Q: The target is endoribonuclease YbeY from the Parcubacteria group.

Target sequence: MDNKEFCTIKNETKGKLPSLPFVSIKEKILGKKYDLSIIFLKEKDQKKINRKYRGKNKSTNILSFPLEKLSGEITFDPQKVKKDAPLFKMRYREFLKLLFIHGCLHLKGFEHSSRMEKEEQKFMKMFS

Starting minibinder: NETSAERYRRLEKKFLEKVAEAREELGAEKGDAVDEEKVKAALRKIVEEMKEEFKGFKQRFQMLVYNAFEDLLEDLGLDSTEILKELLDQV

Predicted complex (target, then binder):
């Protein structure tokens, strides 16, 4: 039996993260064999990544990186997610869940469309 | 026959063009005191003009507004939090 983890979660911040079923969500959207790395970063580190890959000298709440056909990485600035959540009339946990589902659908290959919006709503409800 | 993905991309381009036009017009004030009310009015106008066209893409439009306007407001040296709250309420 192969014990390889296909979903790794690292919290490089001081803060406590909301309790979300990251592994279950990832498996439902991307499949059990998709190798996903999820990293929660301090503002400074997320800013550096955003500058390197998007040319933006600021932090952002989420970044998604397809690495190979069945692997990818999602990085979060959880403080920015928490700050941004009220702007979308959501609690921190709810907004983080939405961003994660969005990131997974992007890694699956969805383009922005009404179809993608339907999928986001479906998974938000499924993991409510 | 335009797919919903093609329609979204067309509308996104149109929206970003309006934002770019506003940025150019407002960016002349970067070396001077920025008129926050003028900025808010310009951004409010863009949201009002495009809101109905993005019917069916509400969540996507909210994120597009957030991303584009946050960039613009920060480039102008404005605190984006209060302004974004008002503009997203309009969506």

A: All structures and binding effects here are inferred by computation rather than observed.

Q: In the first trial, which way does M63F move predicted binding?

A: Sharply upward. Met63, on the binder's third helix, packs only against target Phe88. The phenylalanine also reaches target Phe95, Leu98, Leu99 and His102, so its ring probably fills a largely hydrophobic pocket. This design becomes the template, the running best on which further swaps are made.

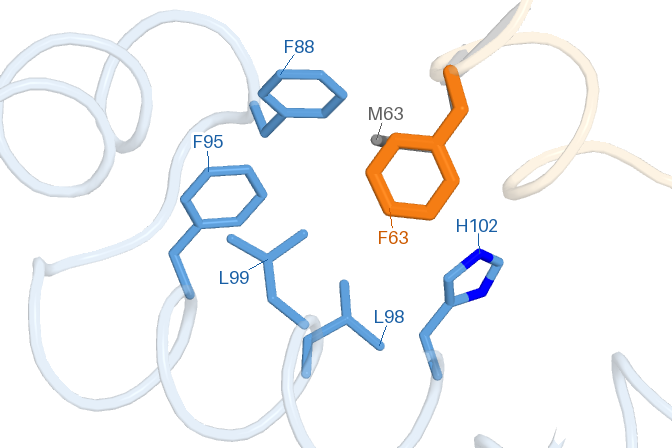
M63F, with the old side chain gray, the new one orange, and target Phe88, Phe95, Leu98, Leu99 and His102 blue. Here and below, any dashes link polar atoms that lie close in one sampled model; the discussion ignores those that don't recur across predictions.

Q: What impact does Y66H have on predicted binding strength?

A: It decreases. Binder Tyr66 hydrogen-bonds to target Lys80 and Asp84 and packs against Asp84, Leu87 and Phe88. The shorter histidine keeps only Phe88, a loss of reach that seems costly in this setting.

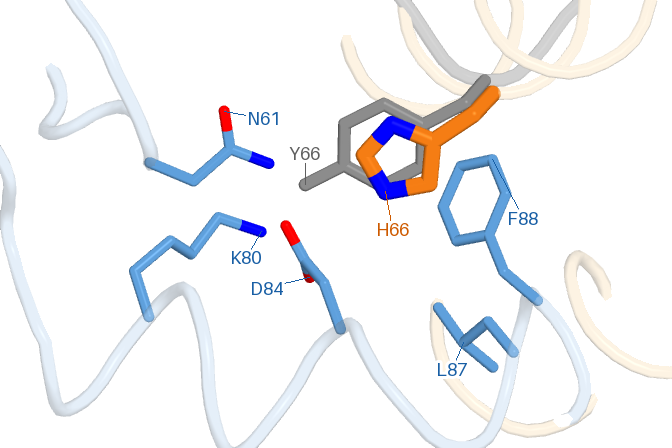
Y66H with target Asn61, Lys80, Asp84, Leu87 and Phe88.

Q: Should I expect a boost from A5S, E74Y and L88Y together?

A: No, expect a steep decline. Binder position 74 trades its salt bridge with target Lys58 for packing there and a hydrogen bond to the Asn57 backbone. Binder positions 5 and 88 keep their partners, while Phe63 loses target His102. No single swap can be blamed.

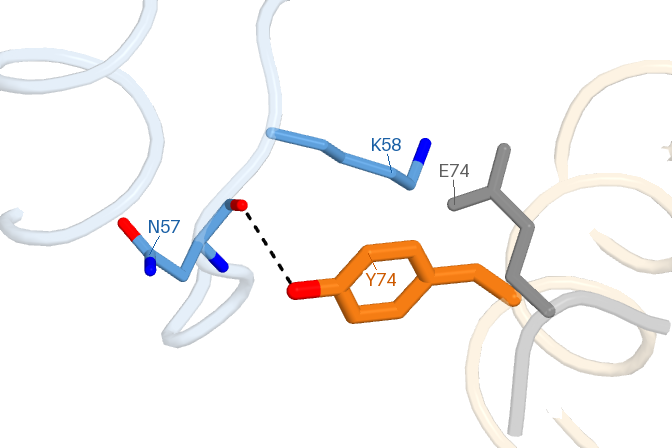
E74Y with target Asn57 and Lys58.

Q: Does E74D weaken or strengthen the modelled grip?

A: Neither, it is essentially unchanged. The shorter aspartate still forms the salt bridge to Lys58 in a target loop, so either acid appears to serve. The template keeps Glu74.

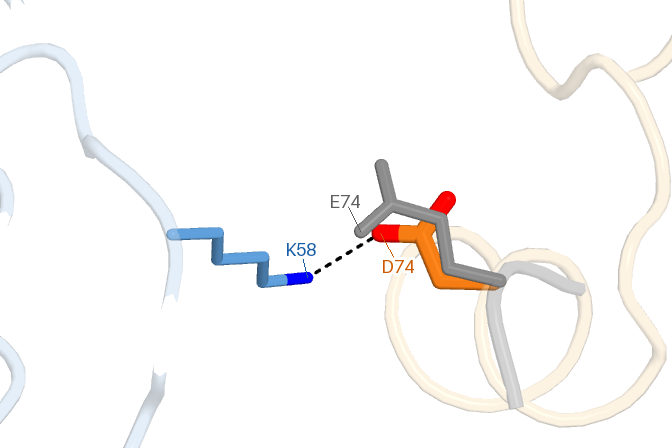
E74D with target Lys58.

Q: Is predicted binding diminished by F57D?

A: Yes, diminished. Phe57, in a binder loop, rests on target Ser113 and Ser114. Aspartate gains a hydrogen bond to the Ser114 backbone but leaves Ser113 and puts negative charge near target Glu117, which binder Arg60 stops contacting. Repulsion may contribute.

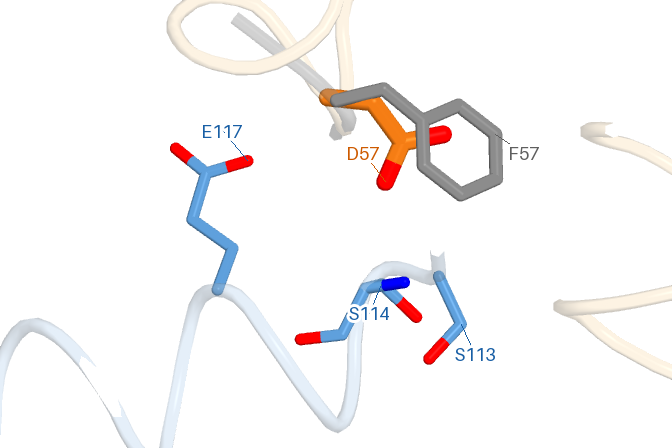
F57D with target Ser113, Ser114 and Glu117.

Q: Is the Q62F variant predicted to bind less well than the template?

A: Yes, much less well. Binder Gln62 lies against target Phe88, and the new ring adds Leu87. However, neighboring binder Phe63 loses target His102, so the added bulk may disturb its fit in the pocket.

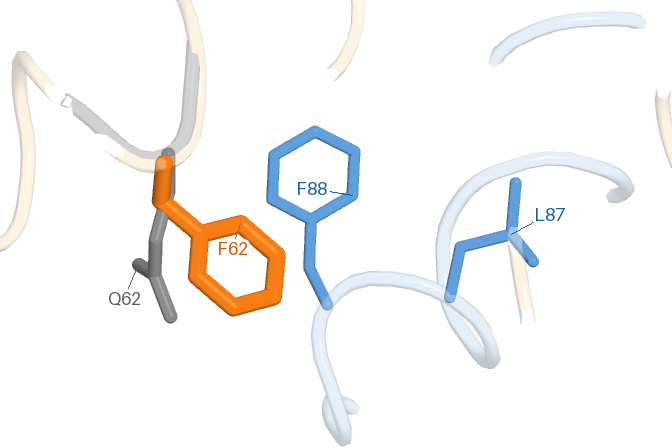
Q62F with target Leu87 and Phe88.

Q: In which direction does A5G shift computed binding?

A: Far downward. Binder Ala5 only grazes target Glu111, His112 and Ser113, so its own contacts explain little. Glycine may loosen the binder's first helix. Elsewhere, binder Arg60 loses its salt bridge to target Glu117, and Phe63 loses target His102.

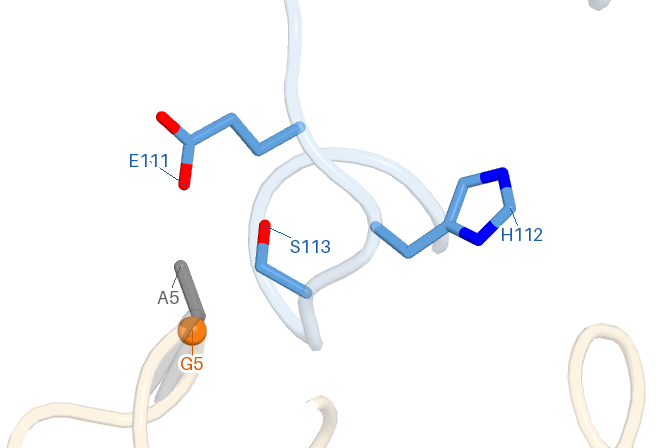
A5G with target Glu111, His112 and Ser113.

Q: How do Y8L, R60K and E74L together affect predicted strength?

A: It drops greatly. Binder Leu8 still meets target His112 and adds Ser113. But Lys60 keeps only His112, without arginine's salt bridges to target Glu117 and Glu120, and Leu74 can only pack against target Lys58. The lost charge pairs may matter, though the swaps cannot be separated.

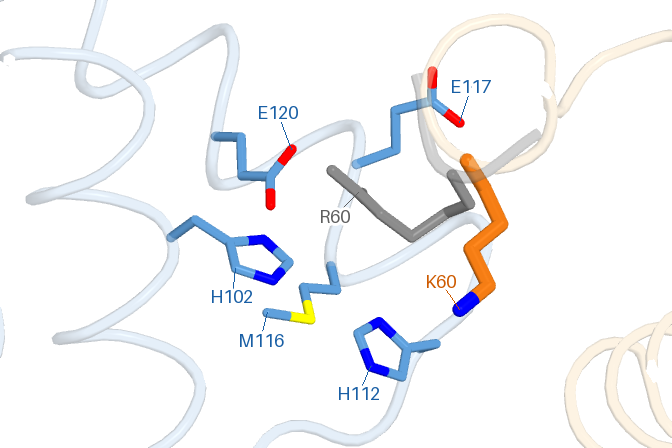
R60K with target His102, His112, Met116, Glu117 and Glu120.

Q: Is a boost likely from R9Y, F57H and K85R?

A: No, a large decline is predicted. Binder Tyr9 replaces a salt bridge to target Glu111 with packing, His57 holds target Ser114 but not Ser113, and Arg85 stays on target Leu87. Binder Arg60 also parts from target Glu117. Any of the swaps could be responsible.

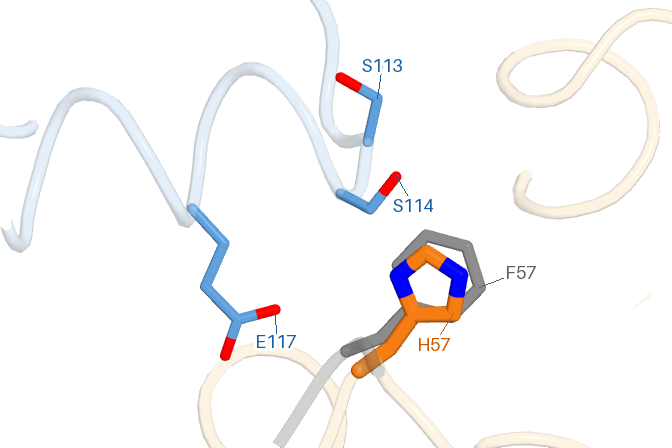
F57H with target Ser113, Ser114 and Glu117.

Q: Does L88A loosen or tighten the predicted hold?

A: Neither, it stays about the same. On the binder's fourth helix, alanine still touches target Leu87. Binder Phe63 loses target Leu98 and His102, and Tyr66 loses target Lys80, but new hydrogen bonds may compensate: Tyr66 to the target's Leu87 backbone, and binder Thr81 to target Lys83. The template keeps Leu88.

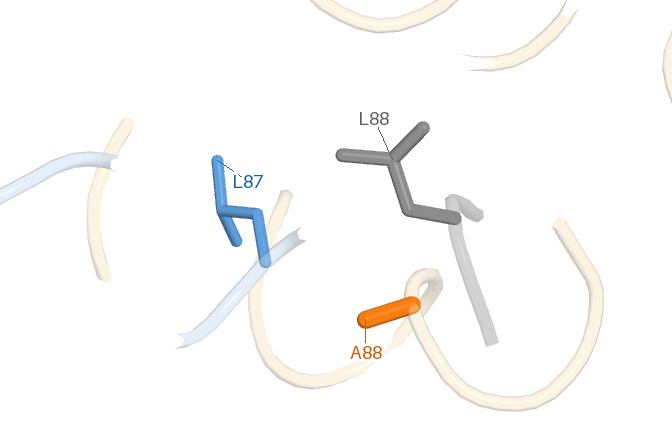
L88A with target Leu87.

Q: Does L88V diminish modelled binding?

A: Yes, severely. The valine contacts target Phe88 instead of Leu87, and binder Arg60 leaves target Glu117 and hydrogen-bonds to His102. Since alanine is tolerated, smaller size is an unlikely cause. Valine's branching next to the backbone may suit this helix poorly.

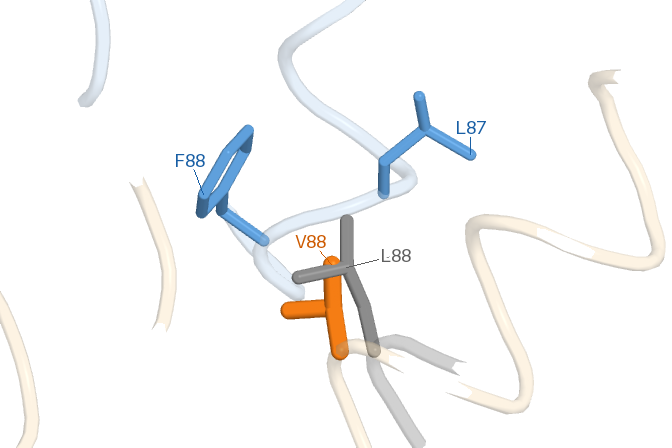
L88V with target Leu87 and Phe88.

Q: Should D71A bind less well than the template?

A: Yes, less well, by prediction. Asp71, on the binder's third helix, forms salt bridges with target Lys56 and Lys58. Alanine merely brushes Lys58, presumably leaving this positive loop short of a partner.

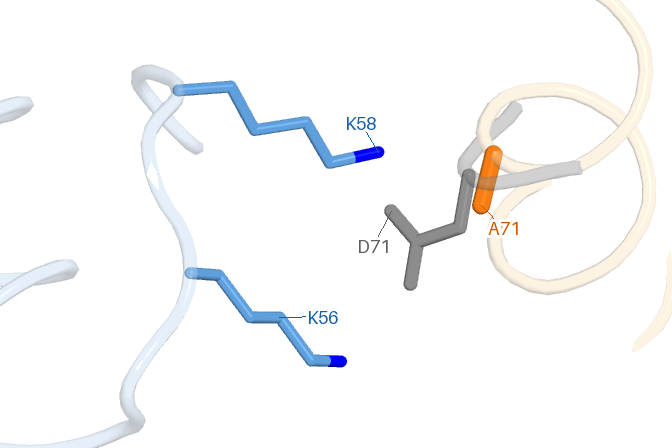
D71A with target Lys56 and Lys58.

Q: Which way does predicted binding go with E70F?

A: Steeply downward. Binder Glu70 pairs with target Lys58 and Lys80, whereas phenylalanine only leans on Lys58. The salt bridges from binder Glu74 to target Lys58 and binder Arg60 to target Glu117 also vanish. A ring seems a poor substitute for charge between these lysines.

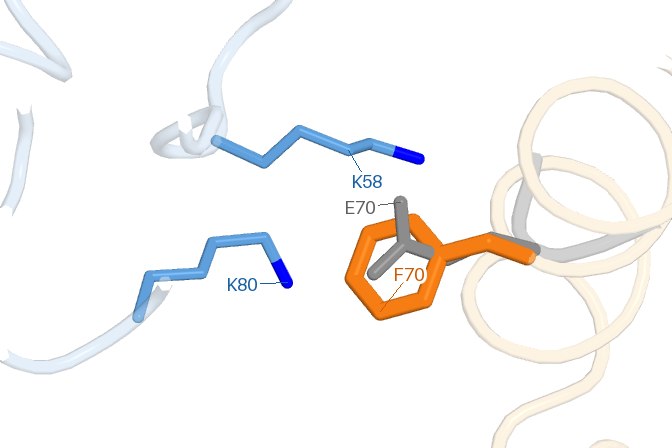
E70F with target Lys58 and Lys80.

Q: What do Y8L, Q59S and Q62H do to computed binding strength?

A: They reduce it greatly. Binder Leu8 and His62 keep target His112 and Phe88, respectively. Ser59 touches target Glu117 but lacks glutamine's packing on Leu98 and its backbone hydrogen bond to Glu117. Binder Arg60 loses its salt bridges too. Each swap's share is unresolved.

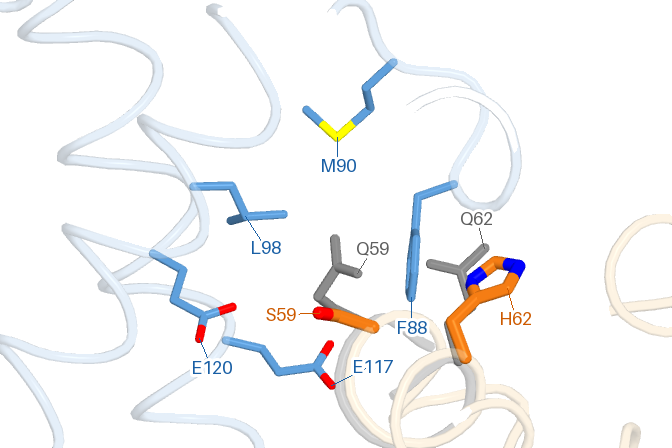
Q59S and Q62H with target Phe88, Met90, Leu98, Glu117 and Glu120.

Q: Should I expect Q62Y to boost binding?

A: No, expect a decline, though a milder one than with phenylalanine. Tyrosine stays on target Phe88 and hydrogen-bonds to the Leu87 backbone, which may soften the cost. Binder Phe63 again loses target His102, suggesting that a large ring next door unsettles it.

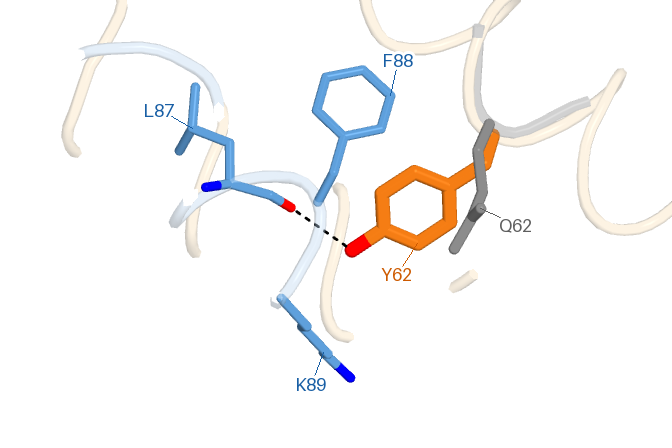
Q62Y with target Leu87, Phe88 and Lys89.

Q: Does R60Q weaken or strengthen the predicted grip?

A: It strengthens it. Binder Gln60 gives up the salt bridges to target Glu117 and Glu120, yet keeps the His112 packing and its backbone hydrogen bond to Glu117. Its side chain hydrogen-bonds to Glu117 and the target's Ser113 backbone, and the backbone of binder Lys58 now bonds to Glu117 as well. Well-placed hydrogen bonds apparently outweigh charge here. This becomes the template.

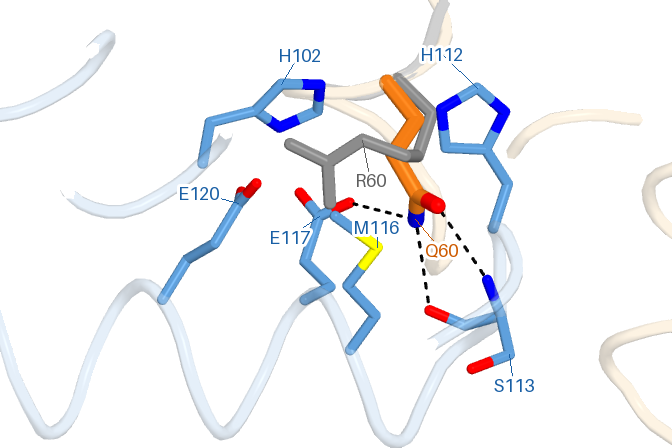
R60Q with target His102, His112, Ser113, Met116, Glu117 and Glu120.

Q: Is computed binding diminished in the F63V variant?

A: Yes, drastically. Valine scarcely reaches target Phe88 and loses Phe95, Leu98, Leu99 and His102. With the methionine result, this suggests that the pocket needs size and shape as well as hydrophobicity.

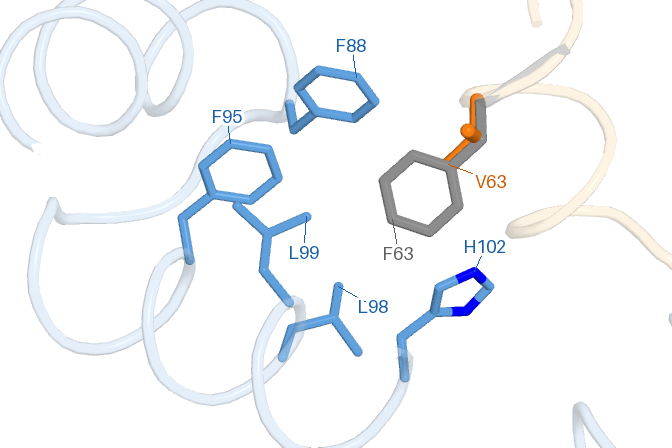
F63V with target Phe88, Phe95, Leu98, Leu99 and His102.

Q: Is K85P expected to bind less well than the template?

A: Yes, less well. Binder Lys85 only skims target Pro86 and Leu87. Proline packs against Leu87, but it lacks the backbone NH needed for helical hydrogen bonding and may distort the fourth helix. Binder Asp71 also stops packing against target Lys56.

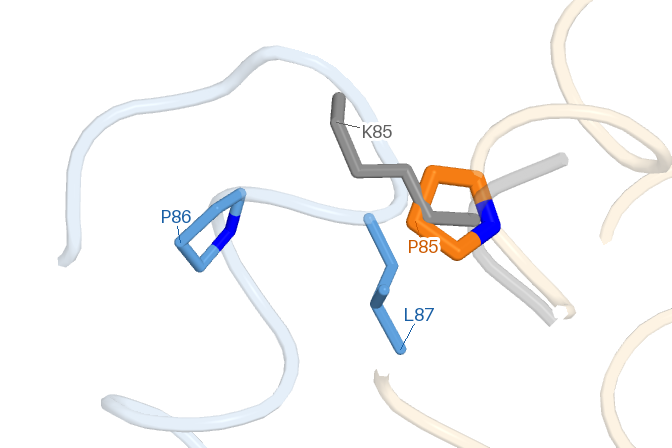
K85P with target Pro86 and Leu87.

Q: Which way do F57M, Q62K and Y66H together move predicted binding?

A: Upward, and all are carried forward. Binder Met57 keeps target Ser113 and Ser114, and Lys62 keeps target Phe88. His66 again retains only Phe88. Binder Ser4 gains packing on target Ser114, while Gln60 loses its side-chain bond to target Glu117. These contacts do not explain the gain. Y66H is unfavorable alone on an earlier template, so context seems to matter, and no single swap earns the credit.

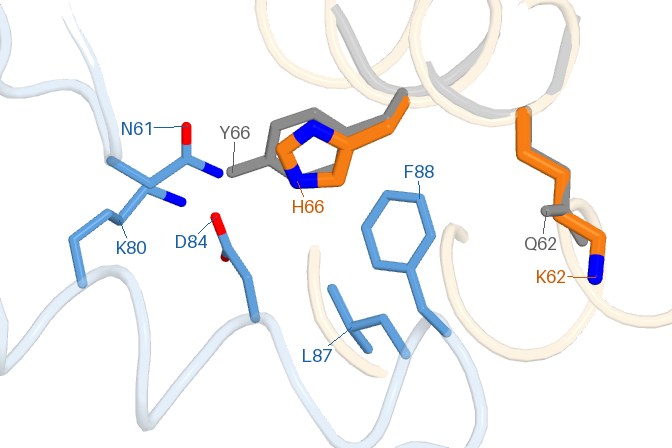
Y66H and Q62K with target Asn61, Lys80, Asp84, Leu87 and Phe88.

Q: Which design is best overall?

A: That last one, carrying F57M, R60Q, Q62K, M63F and Y66H. It is predicted to bind far better than the start, with a confidently modelled interface.

Final sequence: NETSAERYRRLEKKFLEKVAEAREELGAEKGDAVDEEKVKAALRKIVEEMKEEFKGMKQQFKFLVHNAFEDLLEDLGLDSTEILKELLDQV

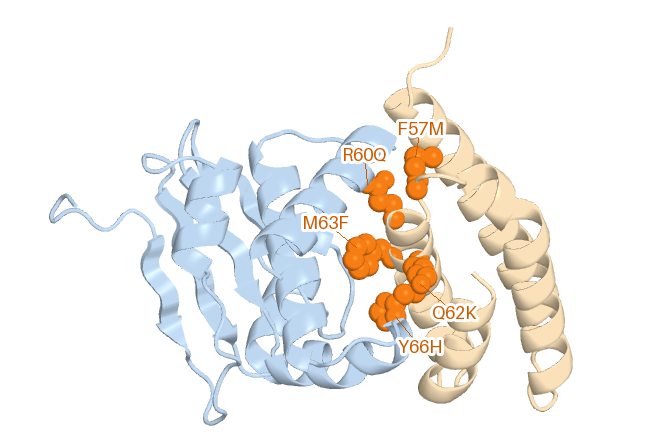
The whole final complex, with the target pale blue, the binder pale orange and side chains that differ from the start as orange spheres.

Q: What does this target want from a binder?

A: The predictions favor, most clearly, phenylalanine at binder position 63, filling the pocket of target Phe88, Phe95, Leu98, Leu99 and His102. They also favor acids at binder positions 70 and 71, facing target Lys56, Lys58 and Lys80, with either acid serving at 74.

At binder position 60 they prefer glutamine to arginine, for hydrogen bonding around target Ser113 and Glu117. Uncharged phenylalanine or methionine at binder position 57 covers target Ser113 and Ser114. Beside target Phe88, flexible glutamine or lysine fits binder position 62, and tyrosine suits 66, although histidine works in the final combination. Binder Ser4, Tyr8, Arg9, Gln59 and Asp89 also make contacts, but none is tested alone.

In the binder, the predictions argue against a small side chain at 63, large rings at 62, aspartate at 57 and removing the charge at 70 or 71. They also disfavor glycine at 5, proline at 85 and valine at 88, which suggests that even lightly contacting positions need residues that support their helices.